A minibinder against a Limosilactobacillus oxidoreductase

The target was a short-chain dehydrogenase/reductase family protein from Limosilactobacillus, possibly one domain of it, and the starting design was a helical minibinder of 68 residues. All structures and binding effects here were computed rather than measured, and may be mistaken.

Target sequence: MKGNILVITGGLSGIGKGTALELAKENLTIIILDVQDKKAPDVIKQVELLGSECKYFHCDLTKRQEVDRGFEQIGKQYGRVDYAFNNAGRGILSKPFAKVNDSEIDSLIDLDIKAVMYCMINELKFMTEQHFGRIVNTTSGAGLVAGKGMALYSACKHAVVGLTKAAALDYAKKEITINAVAPGTIATELILPYKETAPEEFKKWEDSNPIGRLGKPAEIGHAVKFFFEDGSEFVNGVILPVDSGCVAGNF

Starting design: SYPEEVAEKLLEWNDEGDEEAIKEHLKEVRPNDKNFLKDLVEIARFHAEMSGKQTPLEVLIVFLEMLQ

Backbone model:
Amino acid sequence: MKGNILVITGGLSGIGKGTALELAKENLTIIILDVQDKKAPDVIKQVELLGSECKYFHCDLTKRQEVDRGFEQIGKQYGRVDYAFNNAGRGILSKPFAKVNDSEIDSLIDLDIKAVMYCMINELKFMTEQHFGRIVNTTSGAGLVAGKGMALYSACKHAVVGLTKAAALDYAKKEITINAVAPGTIATELILPYKETAPEEFKKWEDSNPIGRLGKPAEIGHAVKFFFEDGSEFVNGVILPVDSGCVAGNF
Amino acid sequence: SYPEEVAEKLLEWNDEGDEEAIKEHLKEVRPNDKNFLKDLVEIARFHAEMSGKQTPLEVLIVFLEMLQ
């Protein structure tokens, strides 16, 4: 890979961690923006064992000033941002849309939309000056289709799709590509233990996917790596489902 | 049943938009206990059935994320 500096948001757990570990094999400098301070030493150690440098900055991505300070520090220490994986976000419990209150609206928009915007604004300042950059955003199947009771979440994930496509066009002539992944159900450290403690339920979860299993965090990382690799310059504004076919049709 | 009663409370708090009440109640249920892990699956199943809009696994993932 031509560049060296990779920024990952939400990189201390789940898909973000799995992507950091998958990309750690590429001899990079991986910079993690997260709030889960206690997890950082272990993740840094794992990234370094795989051959990459790793740095952690505490950053509440819902606070514009914290994001700006985090990228200012990255600029001072590394001078550039070549790759970015804007992955931080959260899900919600379903409810009829009319029951959604202002606090819920603001909270989810702040993390699942505005955090991506704040990071992209900073990343694109580096990448424009550098004449090089690769951005991948995490959306969801809920950014491509919708489910009952998930209107707020789906609105946020569709907004990431719109942002991705529009920004991809704006920066296409500047050696910058902007794409997204739409993950399916991934066996993260949160749910993998249930394979031993609730094997019948775990089997039902596996059987509900076209491939007959849950995805691995590393499989999302592999898809993210594709967008960062040399030769991907003509891939721009793409929303890639990584879900074994969940959004392809009925199964 | 206990998982069903917990799910009913969680639905009421979700309807009110009180995410902190949900987090605090889930923390009281002792997340490192083997019985808690099984109870959490059942709580998620009842919640999904009562709401009719998410799968049990989707609900479980949200609960586990709240407990982090």

The binder's N14, H47, Q54, V62 and F63 gathered around L93 in a target loop, with N14 and Q54 also hydrogen-bonding to the loop's backbone. Binder residues L37, V41, L57, L60 and L64 covered a largely hydrophobic patch including the target's L190, I191, Y194 and W205. The binder's D15 and E19 formed salt bridges with the target's K99 and R90, respectively. Each variant was compared with its parent, the best design up to that point.

The substitution E to N at position 65, in the binder's fourth helix, ranked lower. The glutamate had only grazed the target's G91 and L190, yet the variant had no reliable bound model. Such slight contacts explain little, though the lost negative charge may have mattered.

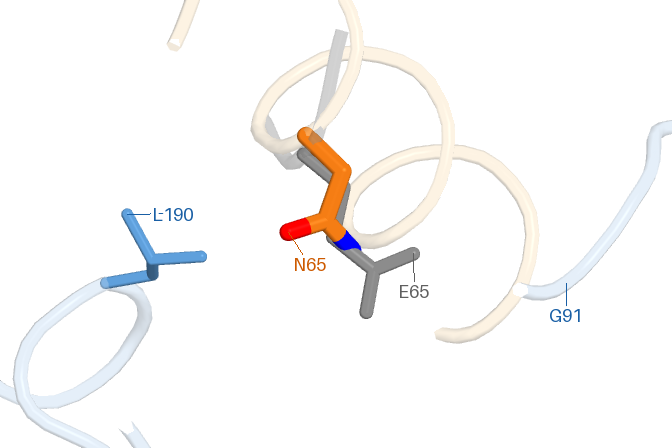
E to N at position 65 beside the target's G91 and L190, with the old side chain gray, the new one orange and target residues blue. Throughout, dashed lines are the polar contacts of just the one model drawn; a bond that most other predictions lack is treated as absent in the text.

Changing L to M at position 60, in the same helix, was predicted to weaken binding greatly. Leucine had rested against the target's Y194 and W205, and with methionine the binder could not be placed with confidence. A compact, branched side chain probably fitted these rings better than a flexible one.

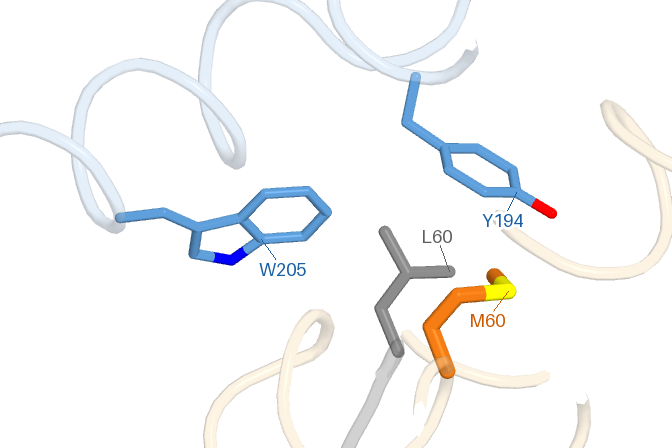
L to M at position 60, with the target's Y194 and W205.

With R to K at position 45, in the third helix, the design ranked higher. Arginine had made no lasting contact, whereas lysine lay against the target's E201 and formed a salt bridge with it. Both are positive, so the gain presumably came from where the charge sat. This variant became the parent.

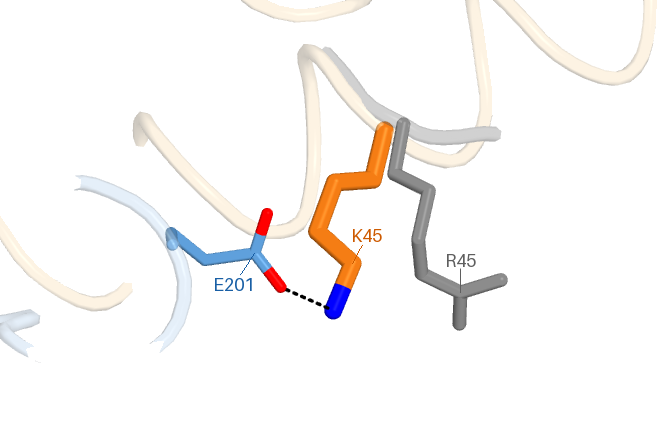
R to K at position 45, with the target's E201.

Replacing I with L at position 22, in the second helix, gave a lower rank. Leucine pressed against the target's L93, which isoleucine had merely brushed, but a backbone hydrogen bond between the binder's E16 and the target's N101 disappeared. Closer local packing may have displaced the neighboring helix.

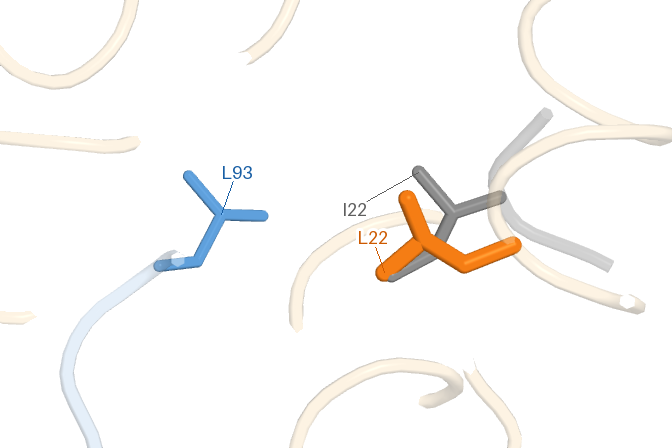
I to L at position 22, with the target's L93.

The variant with K to L at position 53, in the loop before the fourth helix, ranked far lower. Lysine had lain along the target's K148 and G149, and leucine left the binding mode uncertain. Its branched, nonpolar end may have suited this polar edge poorly.

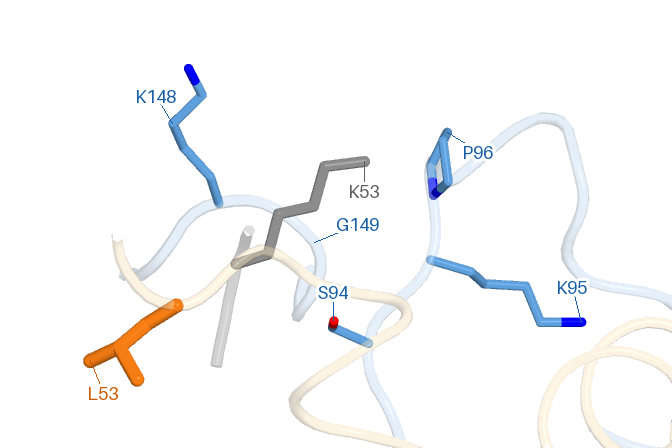
K to L at position 53, overlaid on the parent's pose, with the target's S94, K95, P96, K148 and G149.

K to A at position 53 was also predicted to bind much more weakly. Alanine would scarcely reach the target residues that lysine had touched, and no dependable complex emerged. Leucine's bulk was therefore unlikely to be the whole explanation.

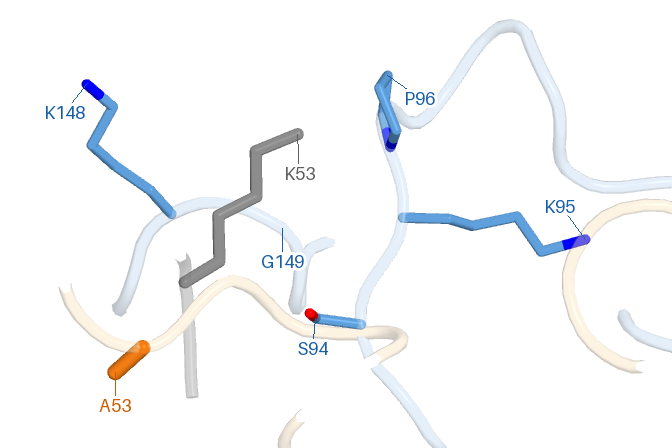
K to A at position 53, overlaid on the parent's pose, with the target's S94, K95, P96, K148 and G149.

Substituting L to P at position 57, in the fourth helix, lowered the rank sharply. Leucine had nestled among the target's T185, I191 and W205, while the proline variant found no convincing placement. Proline lacks leucine's reach and may also have distorted the helix.

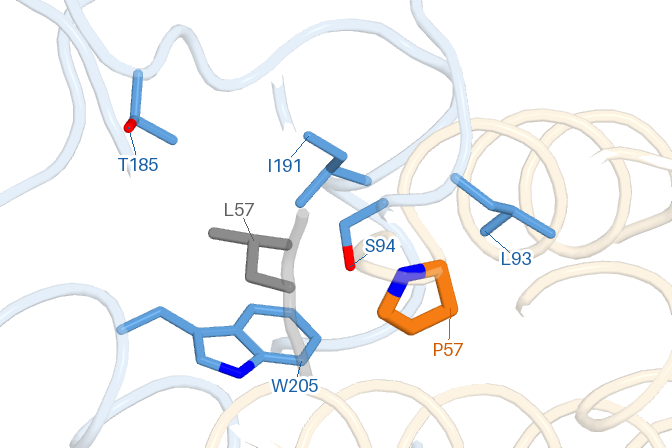
L to P at position 57, overlaid on the parent's pose, with the target's L93, S94, T185, I191 and W205.

E to W at position 16, in the first helix, ranked lower. The hydrogen bond to the target's N101 survived, being made by the binder's backbone, and the binder's K53 gained contact with the target's P96. The indole ring found no partner, but the contacts did not clearly account for the decline.

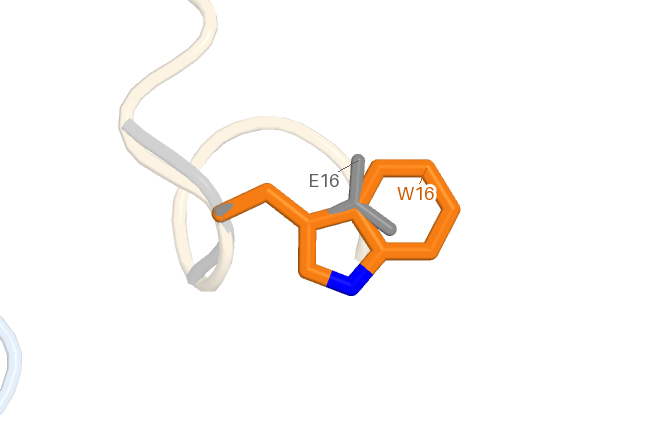
E to W at position 16, with no target residue near enough to be drawn.

For L to I at position 57, predicted binding was far weaker. No trustworthy model replaced leucine's fit against the target's T185, I191 and W205. Isoleucine has the same size but branches nearer the backbone, so this result and the proline one suggested that the site selected for shape as well as hydrophobicity.

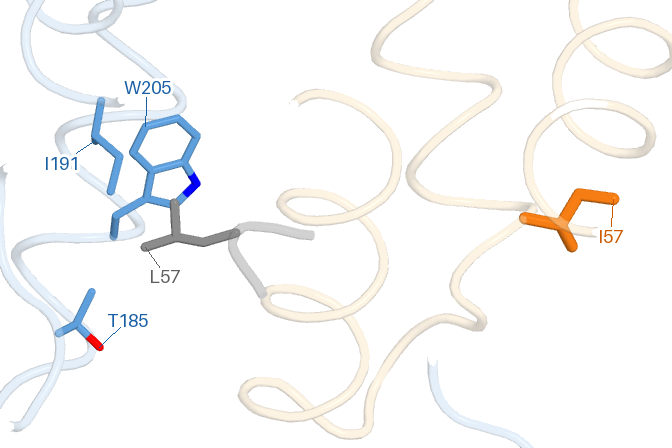
L to I at position 57, overlaid on the parent's pose, with the target's T185, I191 and W205.

A variant combining N to S at position 14, L to P at position 37 and K to E at position 53 ranked far lower. Its bound arrangement was uncertain. Serine shortened a first-helix residue that had touched the target's L93 and hydrogen-bonded to S94 and K95. Proline entered the third helix where leucine had met the target's Y194 and T197, and glutamate reversed the charge beside the target's K148. None could be blamed individually.

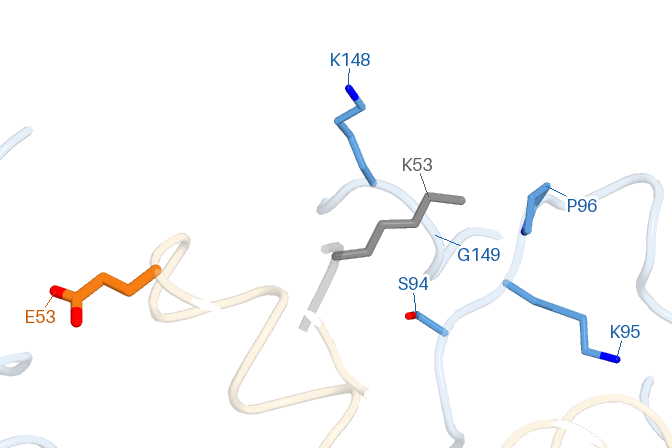
K to E at position 53, overlaid on the parent's pose, with the target's S94, K95, P96, K148 and G149.

On its own, L to R at position 37 was predicted to bind more tightly. Arginine kept leucine's contacts with the target's Y194 and T197 and extended to P193, while the binder's L64 gained contact with Y194. Its long aliphatic stem probably supplied packing while the charged tip stayed in water. The substitution was carried forward.

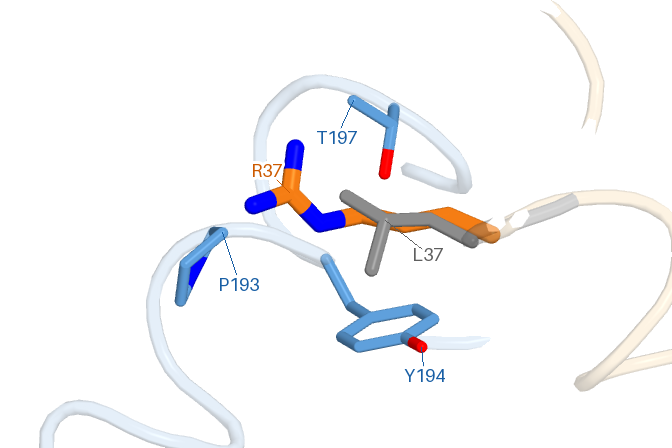
L to R at position 37, with the target's P193, Y194 and T197.

Together, E to K at position 12, K to G at position 53 and I to M at position 61 ranked higher. Position 12, in the first helix, stayed clear of the target, and methionine in the fourth helix met the target's I191 as isoleucine had. Glycine traded lysine's packing against the target's P96, K148 and G149 for glancing contact with S94, K148 and M150. The binder's V41 reached the target's W205, while the bond from E16 to the target's N101 was lost. Glycine may have allowed a loop conformation unavailable to alanine or leucine, but no substitution could be credited alone. All three passed into the new parent.

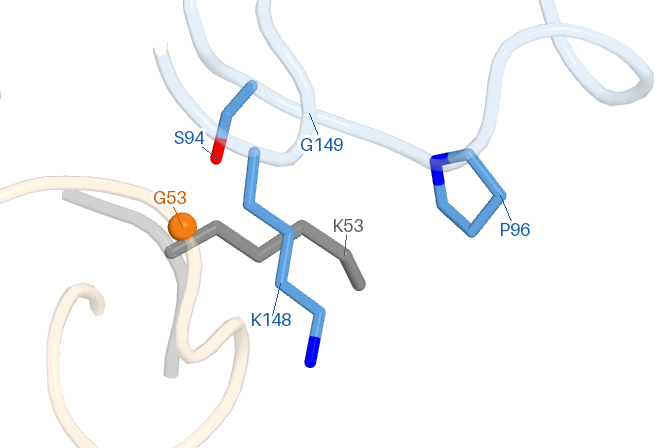
K to G at position 53, with the target's S94, P96, K148 and G149.

E to D at position 65 left the rank about the same. In this parent, glutamate hydrogen-bonded to the backbone of the target's G91, whereas the shorter aspartate only skimmed R90 and L190. Given the earlier asparagine result, charge plausibly mattered more than that bond. Glutamate was retained.

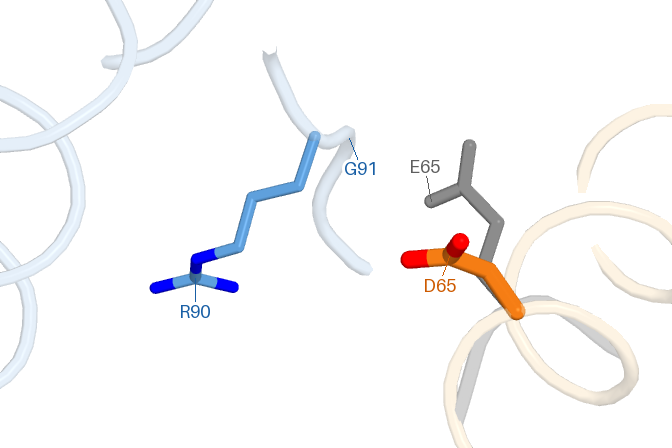
E to D at position 65, with the target's R90 and G91.

Predicted binding was little changed by D to N at position 15, in the first helix. Asparagine still leaned on the target's K99 but lost the salt bridge, and the binder's V41 lost contact with the target's W205. The ion pair apparently contributed little, and the parent was kept.

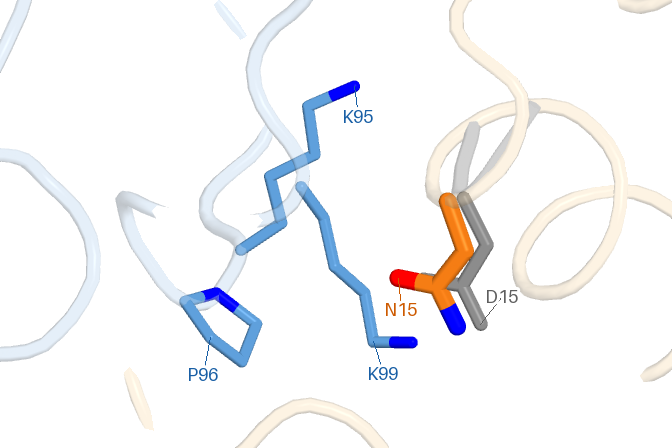
D to N at position 15, with the target's K95, P96 and K99.

The design with P to A at position 31, in the second helix, ranked higher. Neither residue made sustained contact with the target. The binder's E16 regained its backbone bond to the target's N101, although the binder's E19 came near the target's similarly charged E104. The benefit was probably indirect, through the binder's own fold, and alanine was adopted.

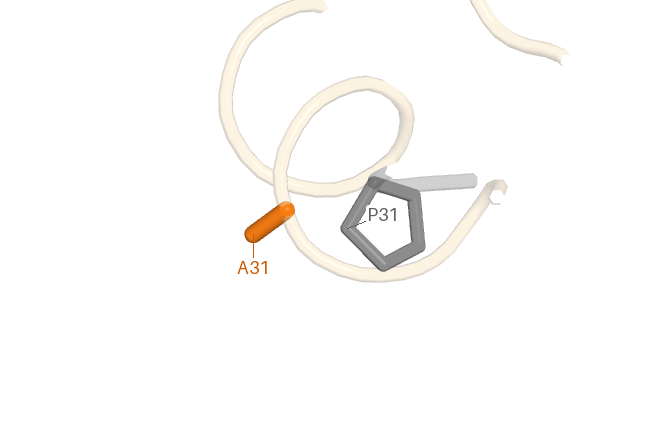
P to A at position 31, with no target residue near enough to be drawn.

That variant was the best overall, ranking far higher than the start and having a confidently predicted interface. It carried K12, A31, R37, K45, G53 and M61.

Final design: SYPEEVAEKLLKWNDEGDEEAIKEHLKEVRANDKNFRKDLVEIAKFHAEMSGGQTPLEVLMVFLEMLQ

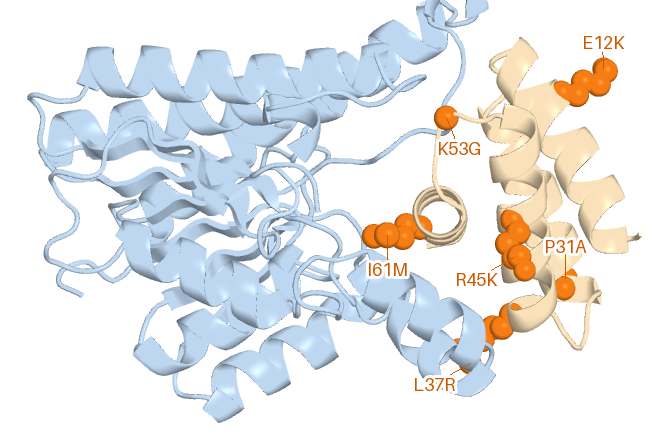
The final complex, with the target pale blue, the binder pale orange and side chains that differ from the start as orange spheres.

For this target, the predictions favor leucine at binder positions 57 and 60, against the patch around the target's W205 and Y194. At its rim they favor arginine at 37 and a lysine at 45 that reaches the target's E201. The binder's N14, H47, Q54, V62 and F63 surrounded the target's L93 from start to finish, combining packing with hydrogen bonds to the loop, though none was varied alone. Position 65 appears to need an acidic side chain, while 15 accepts a neutral amide. Alanine is favored at 31, and 53 accommodates lysine or, alongside K12 and M61, glycine. The predictions argue against isoleucine or proline at 57, methionine at 60, leucine or alanine at 53, asparagine at 65, leucine at 22 and tryptophan at 16.